A binder for this site on the geranylgeranyl pyrophosphate synthase-like protein of Formica exsecta faced a mixed chemical problem. The surface was mostly helical, with leucines and phenylalanines lying close to aspartates and glutamates. Covering oily side chains is usually favorable, but burying a charge without a partner is costly.

The target sequence: MEQMLEVFRGQRIESFWRDNLICPSEGEYRTIAMKKAGGFFNLIVKLMTLFSTYKEDLSSLSIILGLHFQIRDDYGILYSDNYTENKSYCDDLSEGKFSFPIVHALTTNPDDKQIIYILKQRTREIELKRHCVKLLKKFGSFKYTKNVLEDLDVKARAEIERLGGNPLLTELLNELKNLDYWN

The starting nanobody: DVQLVESGGGSVQAGGSLRLSCAASGKTSSIILMGWFRQAPGKEREGVAAGFRRSDSRYYADSVKGRFTVSLDNAENTVYLQMNSLKPEDTALYYCAALALDRSSLDSGGGFHYWGQGTQVTVSS

The two are predicted to dock like this:
Amino acid sequence: MEQMLEVFRGQRIESFWRDNLICPSEGEYRTIAMKKAGGFFNLIVKLMTLFSTYKEDLSSLSIILGLHFQIRDDYGILYSDNYTENKSYCDDLSEGKFSFPIVHALTTNPDDKQIIYILKQRTREIELKRHCVKLLKKFGSFKYTKNVLEDLDVKARAEIERLGGNPLLTELLNELKNLDYWN
Amino acid sequence: DVQLVESGGGSVQAGGSLRLSCAASGKTSSIILMGWFRQAPGKEREGVAAGFRRSDSRYYADSVKGRFTVSLDNAENTVYLQMNSLKPEDTALYYCAALALDRSSLDSGGGFHYWGQGTQVTVSS
């Protein structure tokens, strides 16, 4: 119940950014992503410890997994061929969402107005979406996002080892690295 | 959307066996984990058994290890729970659940997003 309130608060702030075309900082993105996803991964981590004798605090691992999941979803919707072949191609652009690769592109290239203009339109036009993807690639936003995902994966595996190892959690991480689910 | 439909519940005497099944339909490709939960009257829902679709790894609550076996048929999008040596304390409403790596699961605040309606298992002494 309390974790659902945190999710709703995170969703309200994301809607505020979208509705007002306010690009968050990466830090602001991470804070809100943790609110949205922390309950999800905290619950999963708790359920998975039902099959082990863990008594340790899992909050740090849950935060890392929540960030990984949120950023992975943002990356996959814009970059993965599996997402590209779905009927909802780059749906985050149609929603005007400040996803992680978008935040990177806008904050590192503040004078280029093309991406923010595309987001404002809430477009369904495939060619505008492809142009935005090309800009994200040009600005190195996918490469940056992939590096952040790898860093989070390394941190998550290190945290699992600190907690004594857990095959269930390791297998979950292996699944999170696999972007082929969307087909 | 994913729909889960359980079957196989019923009444048995202690020491008996039952086999539950749960068929998934709809957009099932993002499902990575399927499992079984149960809820006895006046108690919290608890995990019973689960399996990943892409591996042979299976996981069980301590209270059912050695008695219950979870299995998955990916071609039929179906998870099974074989329950042997049943005890009266196994009496509960058994739910099938699926964990998917999709946007709907993230937006709903976590947990197993997709649930079946439940099937009653009653074990008499």
């Amino acid at each position: 119940m309390e974790q659902m309130l945190e999710v709703f608060r995170g969703q309200r702030i994301e809607s505020f950014w979208r509705d007002n075309l306010i690009c968050p900082s990466e830090g602001e993105y991470r804070t809100i992503a943790m609110k949205k996803a922390g309950g999800f991964f905290n619950l999963i981590v708790k359920l998975m410890t039902l099959f082990s004798t863990y008594k340790e605090d899992l909050s740090s691992l849950s935060i890392i997994l929540g960030l990984h999941f949120q950023i992975r979803d943002d990356y996959g919707i814009l970059y993965s061929d599996n997402y590209t072949e779905n009927k909802s191609y780059c749906d985050d652009l149609s929603e005007g969402k400040f996803s992680f690769p978008i935040v990177h592109a806008l904050t590192t290239n503040p004078d280029d107005k093309q991406i923010i203009y595309i987001l404002k339109q809430r477009t369904r036009e495939i060619e505008l979406k492809r142009h935005c993807v090309k800009l994200l690639k040009k600005f190195g936003s996918f490469k940056y996002t992939k590096n952040v995902l790898e860093d989070l994966d390394v941190k998550a595996r290190a945290e699992i080892e600190r907690l004594g190892g857990n095959p269930l959690l390791t297998e979950l991480l292996n699944e999170l690295k696999n972007l082929d689910y969307w087909n | 959307d994913v729909q889960l439909v359980e079957s196989g519940g019923g009444s048995v005497q202690a020491g008996g066996s039952l086999r539950l099944s749960c068929a998934a339909s709809g957009k099932t490709s993002s499902i990575i984990l399927m499992g079984w939960f149960r809820q006895a009257p006046g108690k919290e829902r608890e995990g019973v058994a689960a399996g990943f679709r892409r591996s042979d790894s299976r996981y069980y609550a301590d209270s059912v290890k050695g008695r219950f076996t979870v299995s998955l048929d990916n071609a039929e999008n179906t998870v099974y729970l074989q329950m042997n040596s049943l005890k009266p304390e196994d009496t509960a409403l058994y739910y099938c659940a699926a964990l998917a790596l999709d946007r709907s699961s993230l937006d709903s605040g976590g947990g197993f997003h997709y649930w079946g309606q439940g099937t009653q298992v009653t074990v008499s002494s």

Residues are numbered sequentially along each chain, without an antibody numbering scheme. All structures and binding effects here were computed, and none was measured.

## Design 1: CDR1, CDR2 and CDR3

S30G+Y59F+S108A neither raised nor lowered predicted affinity. In CDR2, binder Tyr59 had rested against target Phe51 and Leu168 and hydrogen-bonded to Glu171. Phenylalanine gave up that bond, kept the nonpolar contacts and added target Pro167. The two serines had only grazed the target, and their replacements made no lasting contact. The hydroxyl seemed dispensable in this combination, and the parent sequence stayed.

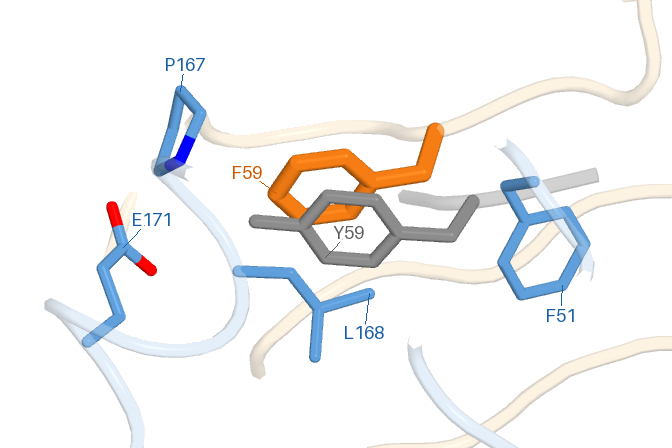
Y59F beside target Phe51, Pro167, Leu168 and Glu171, with the old side chain gray, the new one orange and target residues blue. Throughout, dashed lines are the polar contacts of just the one model drawn; some don't hold up in repeat predictions, and the text doesn't count them.

## Design 2: histidine at 52

F52H was probably a far worse binder, according to the prediction. Binder Phe52, in CDR2, had lain against target Leu168, Glu171, Leu172 and Glu175 along a helix. With histidine, the complex could not be modelled reliably. A smaller, more polar ring was presumably a poor cover for the leucines.

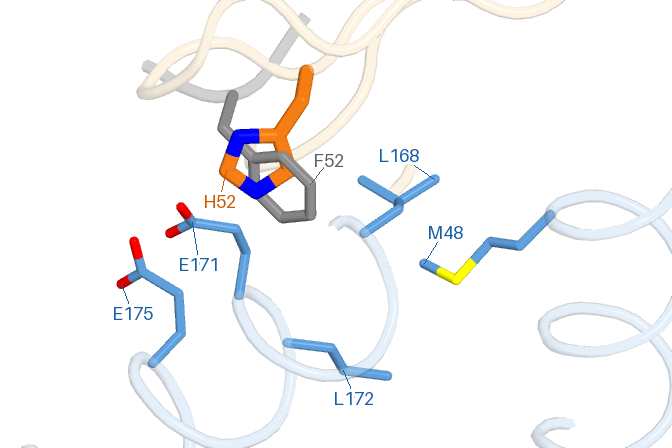
F52H with target Leu168, Glu171, Leu172 and Glu175.

## Design 3: leucine at 105

With S105L, predicted recognition of the target improved. Binder Ser105 in CDR3 had made no lasting contact, whereas leucine reached target Phe69. The added nonpolar contact apparently outweighed losses elsewhere, including a backbone hydrogen bond between binder Gly109 and target Phe40. This became the parent sequence.

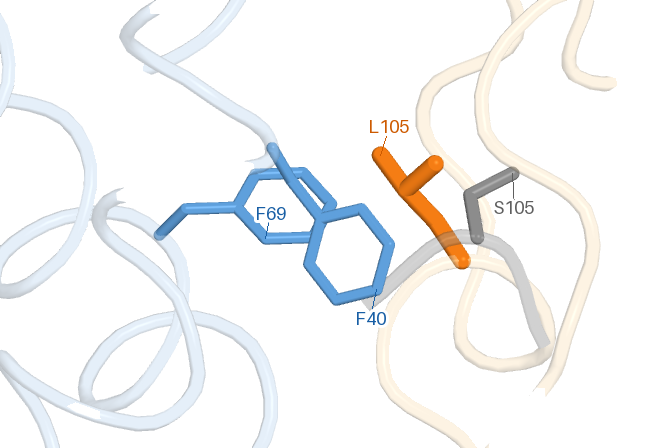
S105L with target Phe40 and Phe69.

## Design 4: two tyrosines and a leucine

The modelled grip of F52Y+D107Y+G109L neither tightened nor loosened. Binder Tyr52 kept the phenylalanine's contacts and added hydrogen bonds to the backbone of target Leu168 and Leu172. In CDR3, Tyr107 hydrogen-bonded to target Lys97 where aspartate had no steady partner, and Leu109 met target Met4 where glycine had brushed Gln11. The extra contacts brought no net gain, and the swaps were dropped.

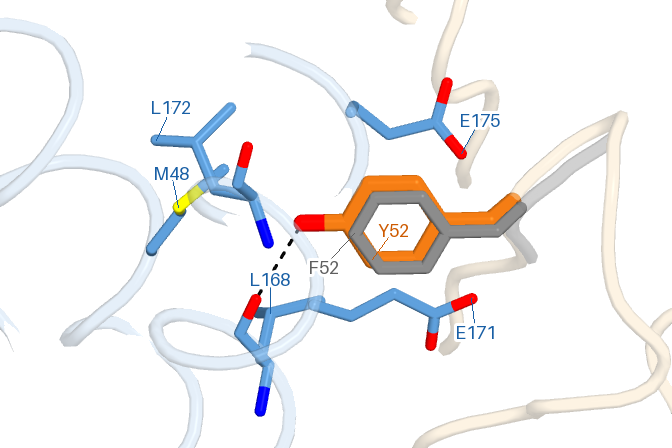
F52Y with target Leu168, Glu171, Leu172 and Glu175.

## Design 5: positions 103 and 112

For R103D+F112G, the predicted binding outlook was negative. In CDR3, binder Arg103 had formed salt bridges with target Asp73 and Asp92 and touched Ile77, while Phe112 had leaned on target Phe40. Neither replacement held a contact. Putting an acid near acids and removing an aromatic ring could each have hurt, and their effects could not be separated.

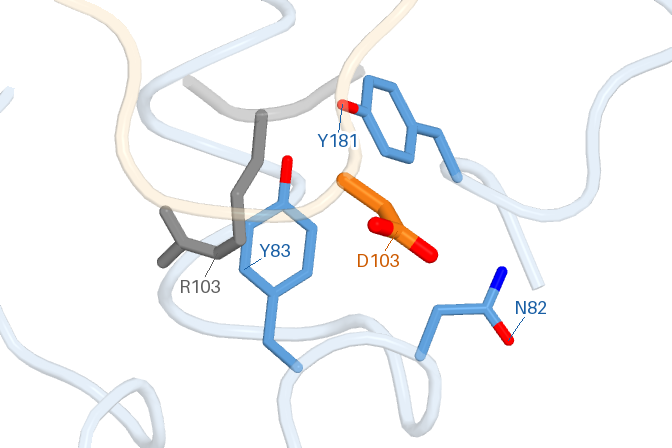
R103D with target Asn82, Tyr83 and Tyr181, the old binder laid onto the new pose.

## Design 6: tyrosine at 52

F52Y alone was expected to leave binding as it was. The binder's ring again covered the same stretch of helix, and the hydrogen bonds to the backbone of target Leu168 and Leu172 reappeared. They may merely have repaid the cost of taking a hydroxyl out of water. The parent sequence kept phenylalanine.

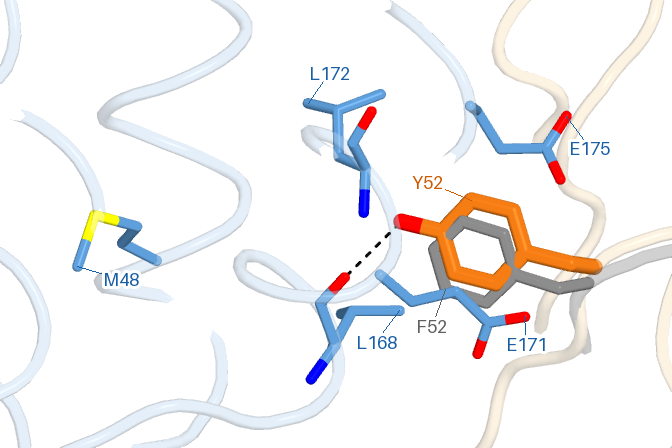
F52Y on its own, with target Leu168, Glu171, Leu172 and Glu175.

## Design 7: isoleucine at 33

L33I lowered predicted affinity. Neither side chain at this CDR1 position touched the target consistently, so the contacts did not explain the loss. Isoleucine branches closer to the backbone and might have disturbed the loop.

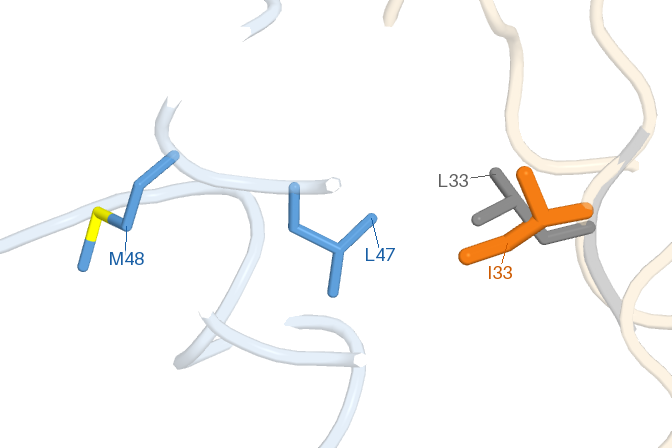
L33I with target Leu47 and Met48.

## Design 8: glutamate at 52

F52E came out of the calculation as probably a far worse binder, with no dependable placement on the target. The swap put a negative charge where the binder's ring had covered target Leu168 and Leu172, next to Glu171 and Glu175. Lost packing and charge repulsion were both plausible causes.

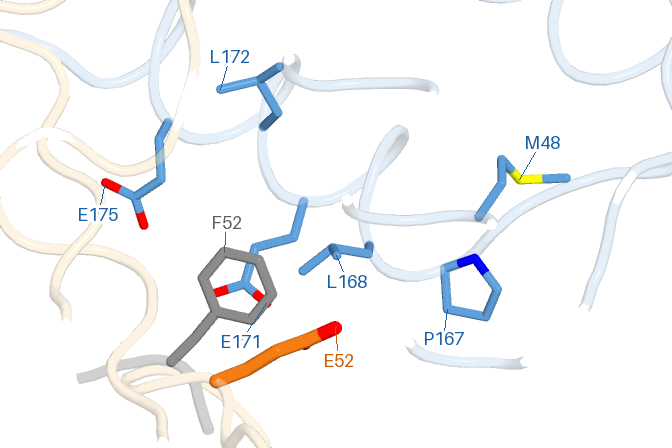
F52E with target Leu168, Glu171, Leu172 and Glu175.

## Design 9: phenylalanine at 32

With I32F, predicted recognition deteriorated. Binder Ile32 in CDR1 had touched target Glu175, and phenylalanine also reached Met48, Glu171 and Leu172. However, the pose shifted, and binder Phe52 lost its hold on target Leu172 and Glu175. The larger side chain seemed to gain its contacts at a neighbor's expense.

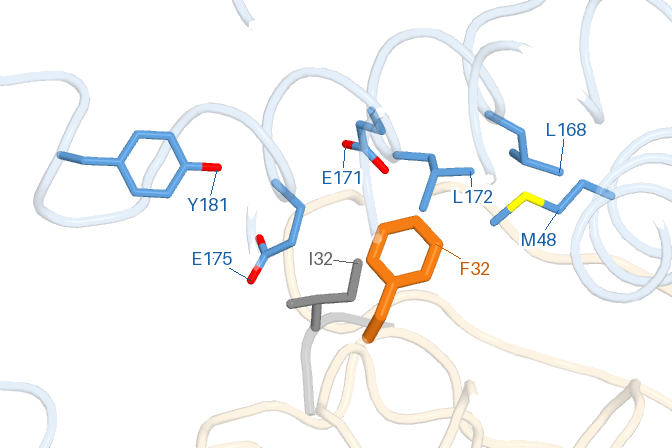
I32F with target Met48, Glu171, Leu172 and Glu175.

## Design 10: positions 52 and 99

The modelled grip of F52V+L99D loosened sharply, and no reliable pose emerged. Valine offered much less surface than the binder's ring had laid on the target helix. In CDR3, aspartate brought a charge where Leu99 had skimmed target Leu172. Either swap could have been responsible.

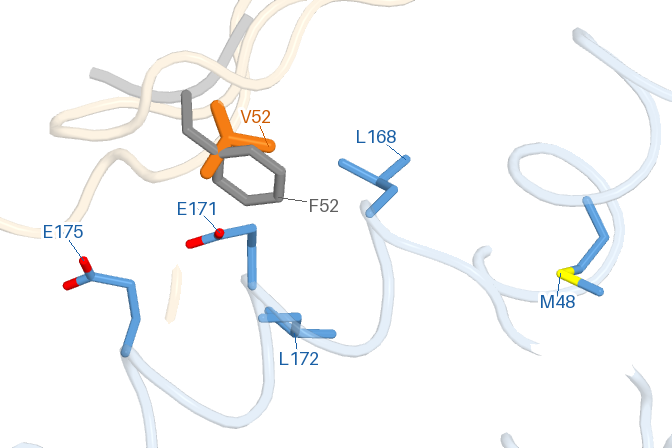
F52V with target Leu168, Glu171, Leu172 and Glu175.

## Design 11: positions 52, 56 and 109

For F52Y+D56E+G109L, the predicted outlook was neutral. Binder Tyr52 made its familiar backbone hydrogen bonds, position 56 in CDR2 stayed off the target with either acid, and Leu109 now found target Phe8. Elsewhere, gains were accompanied by losses, including the hydrogen bond from binder Ser57 to target Glu171. The parent sequence was unchanged.

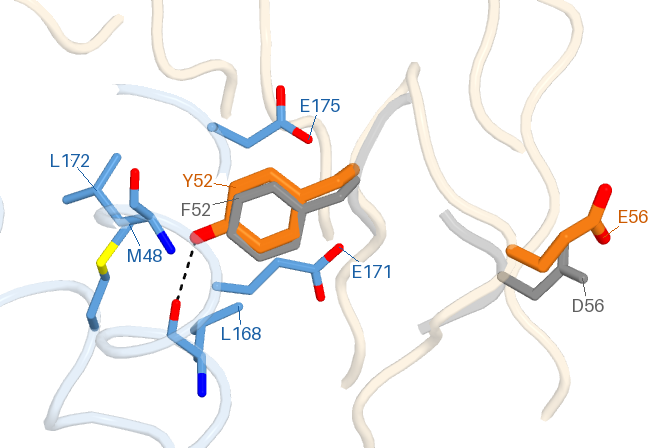
F52Y and D56E with target Leu168, Glu171, Leu172 and Glu175.

## Design 12: polar residues in CDR3

D102N+L105S+H113S was expected to leave binding about the same. Binder position 102 lost a faint contact with target Phe69, and Ser105 gave up the leucine's firmer one. Ser113 grazed target Leu43, where histidine had made no steady contact. New contacts from binder Ile32 and Leu99 to target Leu172 may have compensated, so the value of Leu105 seemed to depend on context. It stayed in the parent sequence.

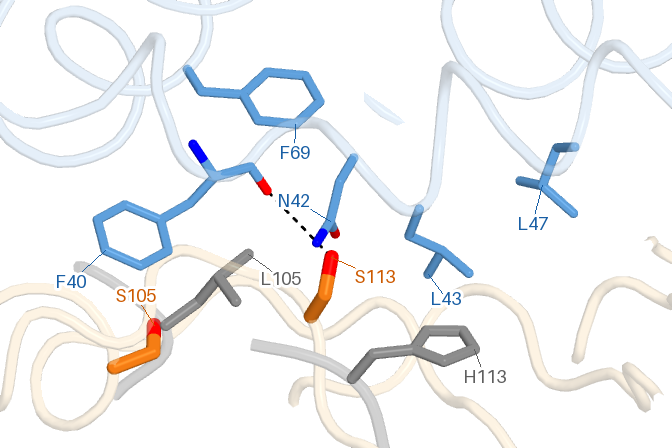
H113S and L105S with target Phe40, Leu43 and Phe69.

## Design 13: positions 107, 109 and 113

D107Y+G109L+H113Q raised predicted affinity. Replacing a glycine that had only brushed the target, binder Leu109 settled against target Met4 and made a backbone hydrogen bond to Asn42. Tyr107 went from the aspartate's lack of contact to lightly touching target Gln11, while position 113 remained without a partner. Binder Tyr59 also regained target Phe51.

The first two swaps had been neutral alongside F52Y, so no single one could take the credit. All three entered the parent sequence.

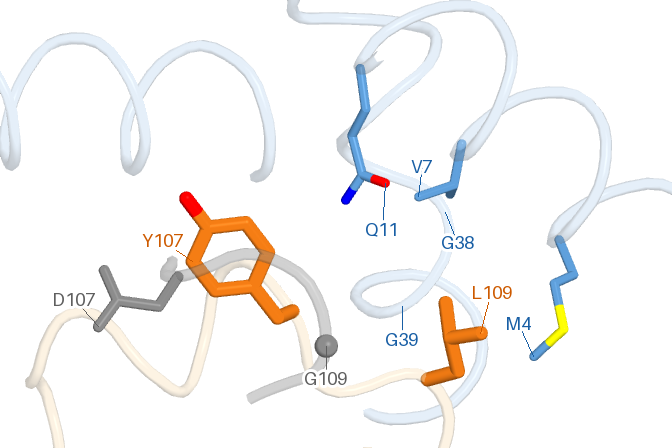
G109L and D107Y with target Met4, Val7 and Gln11, the old binder laid onto the new pose.

## Design 14: positions 101, 106 and 108

L101T+L106I+S108E was probably a worse binder by prediction. In CDR3, binder Leu101 had contacted target Phe69, Glu175 and Leu176, but threonine only skimmed Arg72 and Leu176. Ile106 kept target Phe69 while losing the leucine's contacts with Gln70 and Asp73, and Glu108 lost the serine's light touch on target Gly39. The salt bridge from binder Arg103 to target Asp73 also disappeared. Together, the swaps appeared to unseat part of the loop.

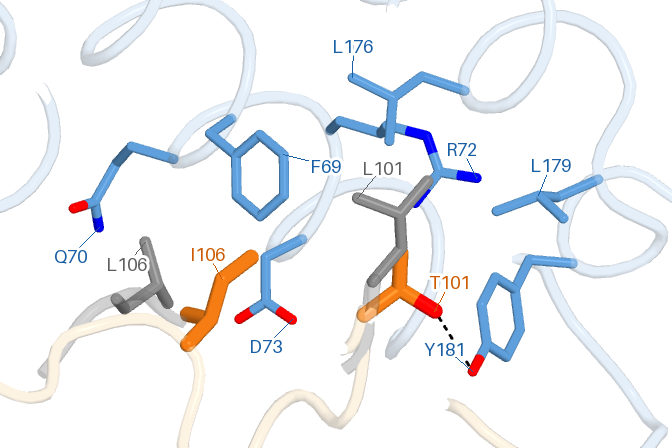
L101T and L106I with target Phe69, Gln70, Arg72, Asp73 and Leu176.

## Design 15: positions 33 and 110

With L33M+G110R, predicted recognition improved. Binder Leu33 had been at the fringe of target Leu47 and Leu168, while the longer, flexible methionine reached Phe51. In CDR3, Arg110 exchanged the glycine's faint contacts with target Asn42 and Lys46 for an equally faint one with Leu47. Binder Leu99, Leu106 and Phe112 gained target Ile44, Ala37 and Met48, respectively. Better nonpolar packing was a plausible explanation, though neither swap was tried alone. Both were kept.

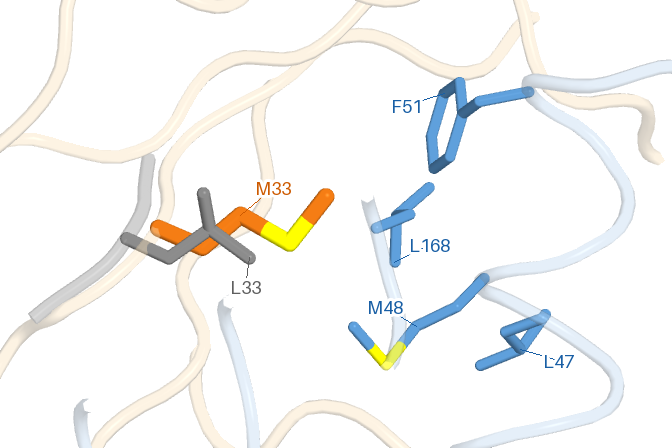
L33M with target Leu47, Met48, Phe51 and Leu168.

## What this target wants

The best design overall carried L33M+S105L+D107Y+G109L+G110R+H113Q. It was predicted to bind far better than the starting nanobody, with moderate confidence in the modelled interface.

The final sequence: DVQLVESGGGSVQAGGSLRLSCAASGKTSSIIMMGWFRQAPGKEREGVAAGFRRSDSRYYADSVKGRFTVSLDNAENTVYLQMNSLKPEDTALYYCAALALDRSLLYSLRGFQYWGQGTQVTVSS

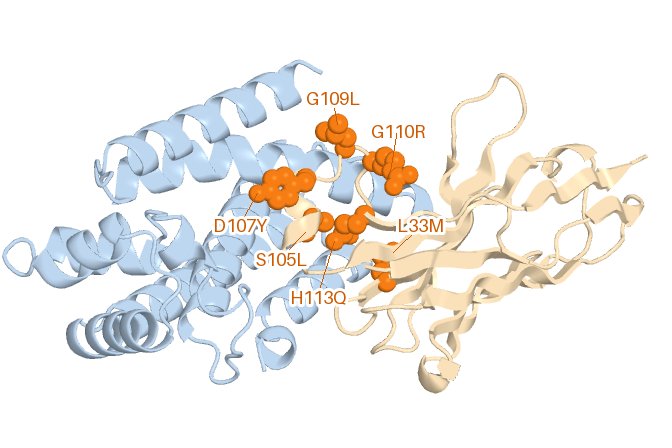
The final complex, with the target pale blue, the binder pale orange and side chains that differ from the start as orange spheres.

The predictions favored phenylalanine or tyrosine at binder position 52, covering target Leu168 and Leu172. They also favored a broad nonpolar CDR3 face, with leucines at 101, 105 and 106 around target Phe69, Leu99 on Ile44, Leu109 on Met4, and Phe112 on Leu47 and Met48. Binder Met33, Tyr59 and the framework's Phe37 gathered around target Phe51, while Arg103 supplied a positive charge for target Asp73 and Asp92. Support for most of these came from modelled contacts or combined swaps.

The predictions argued against histidine or glutamate at binder position 52, a bulky ring at 32 and isoleucine at 33. Combinations that shrank the contacting side chains at 52, 101 or 112 while introducing an acid also fared poorly. Overall, they favored extending nonpolar contact while preserving the existing ring and salt bridges, and extra hydrogen bonds alone offered no clear advantage.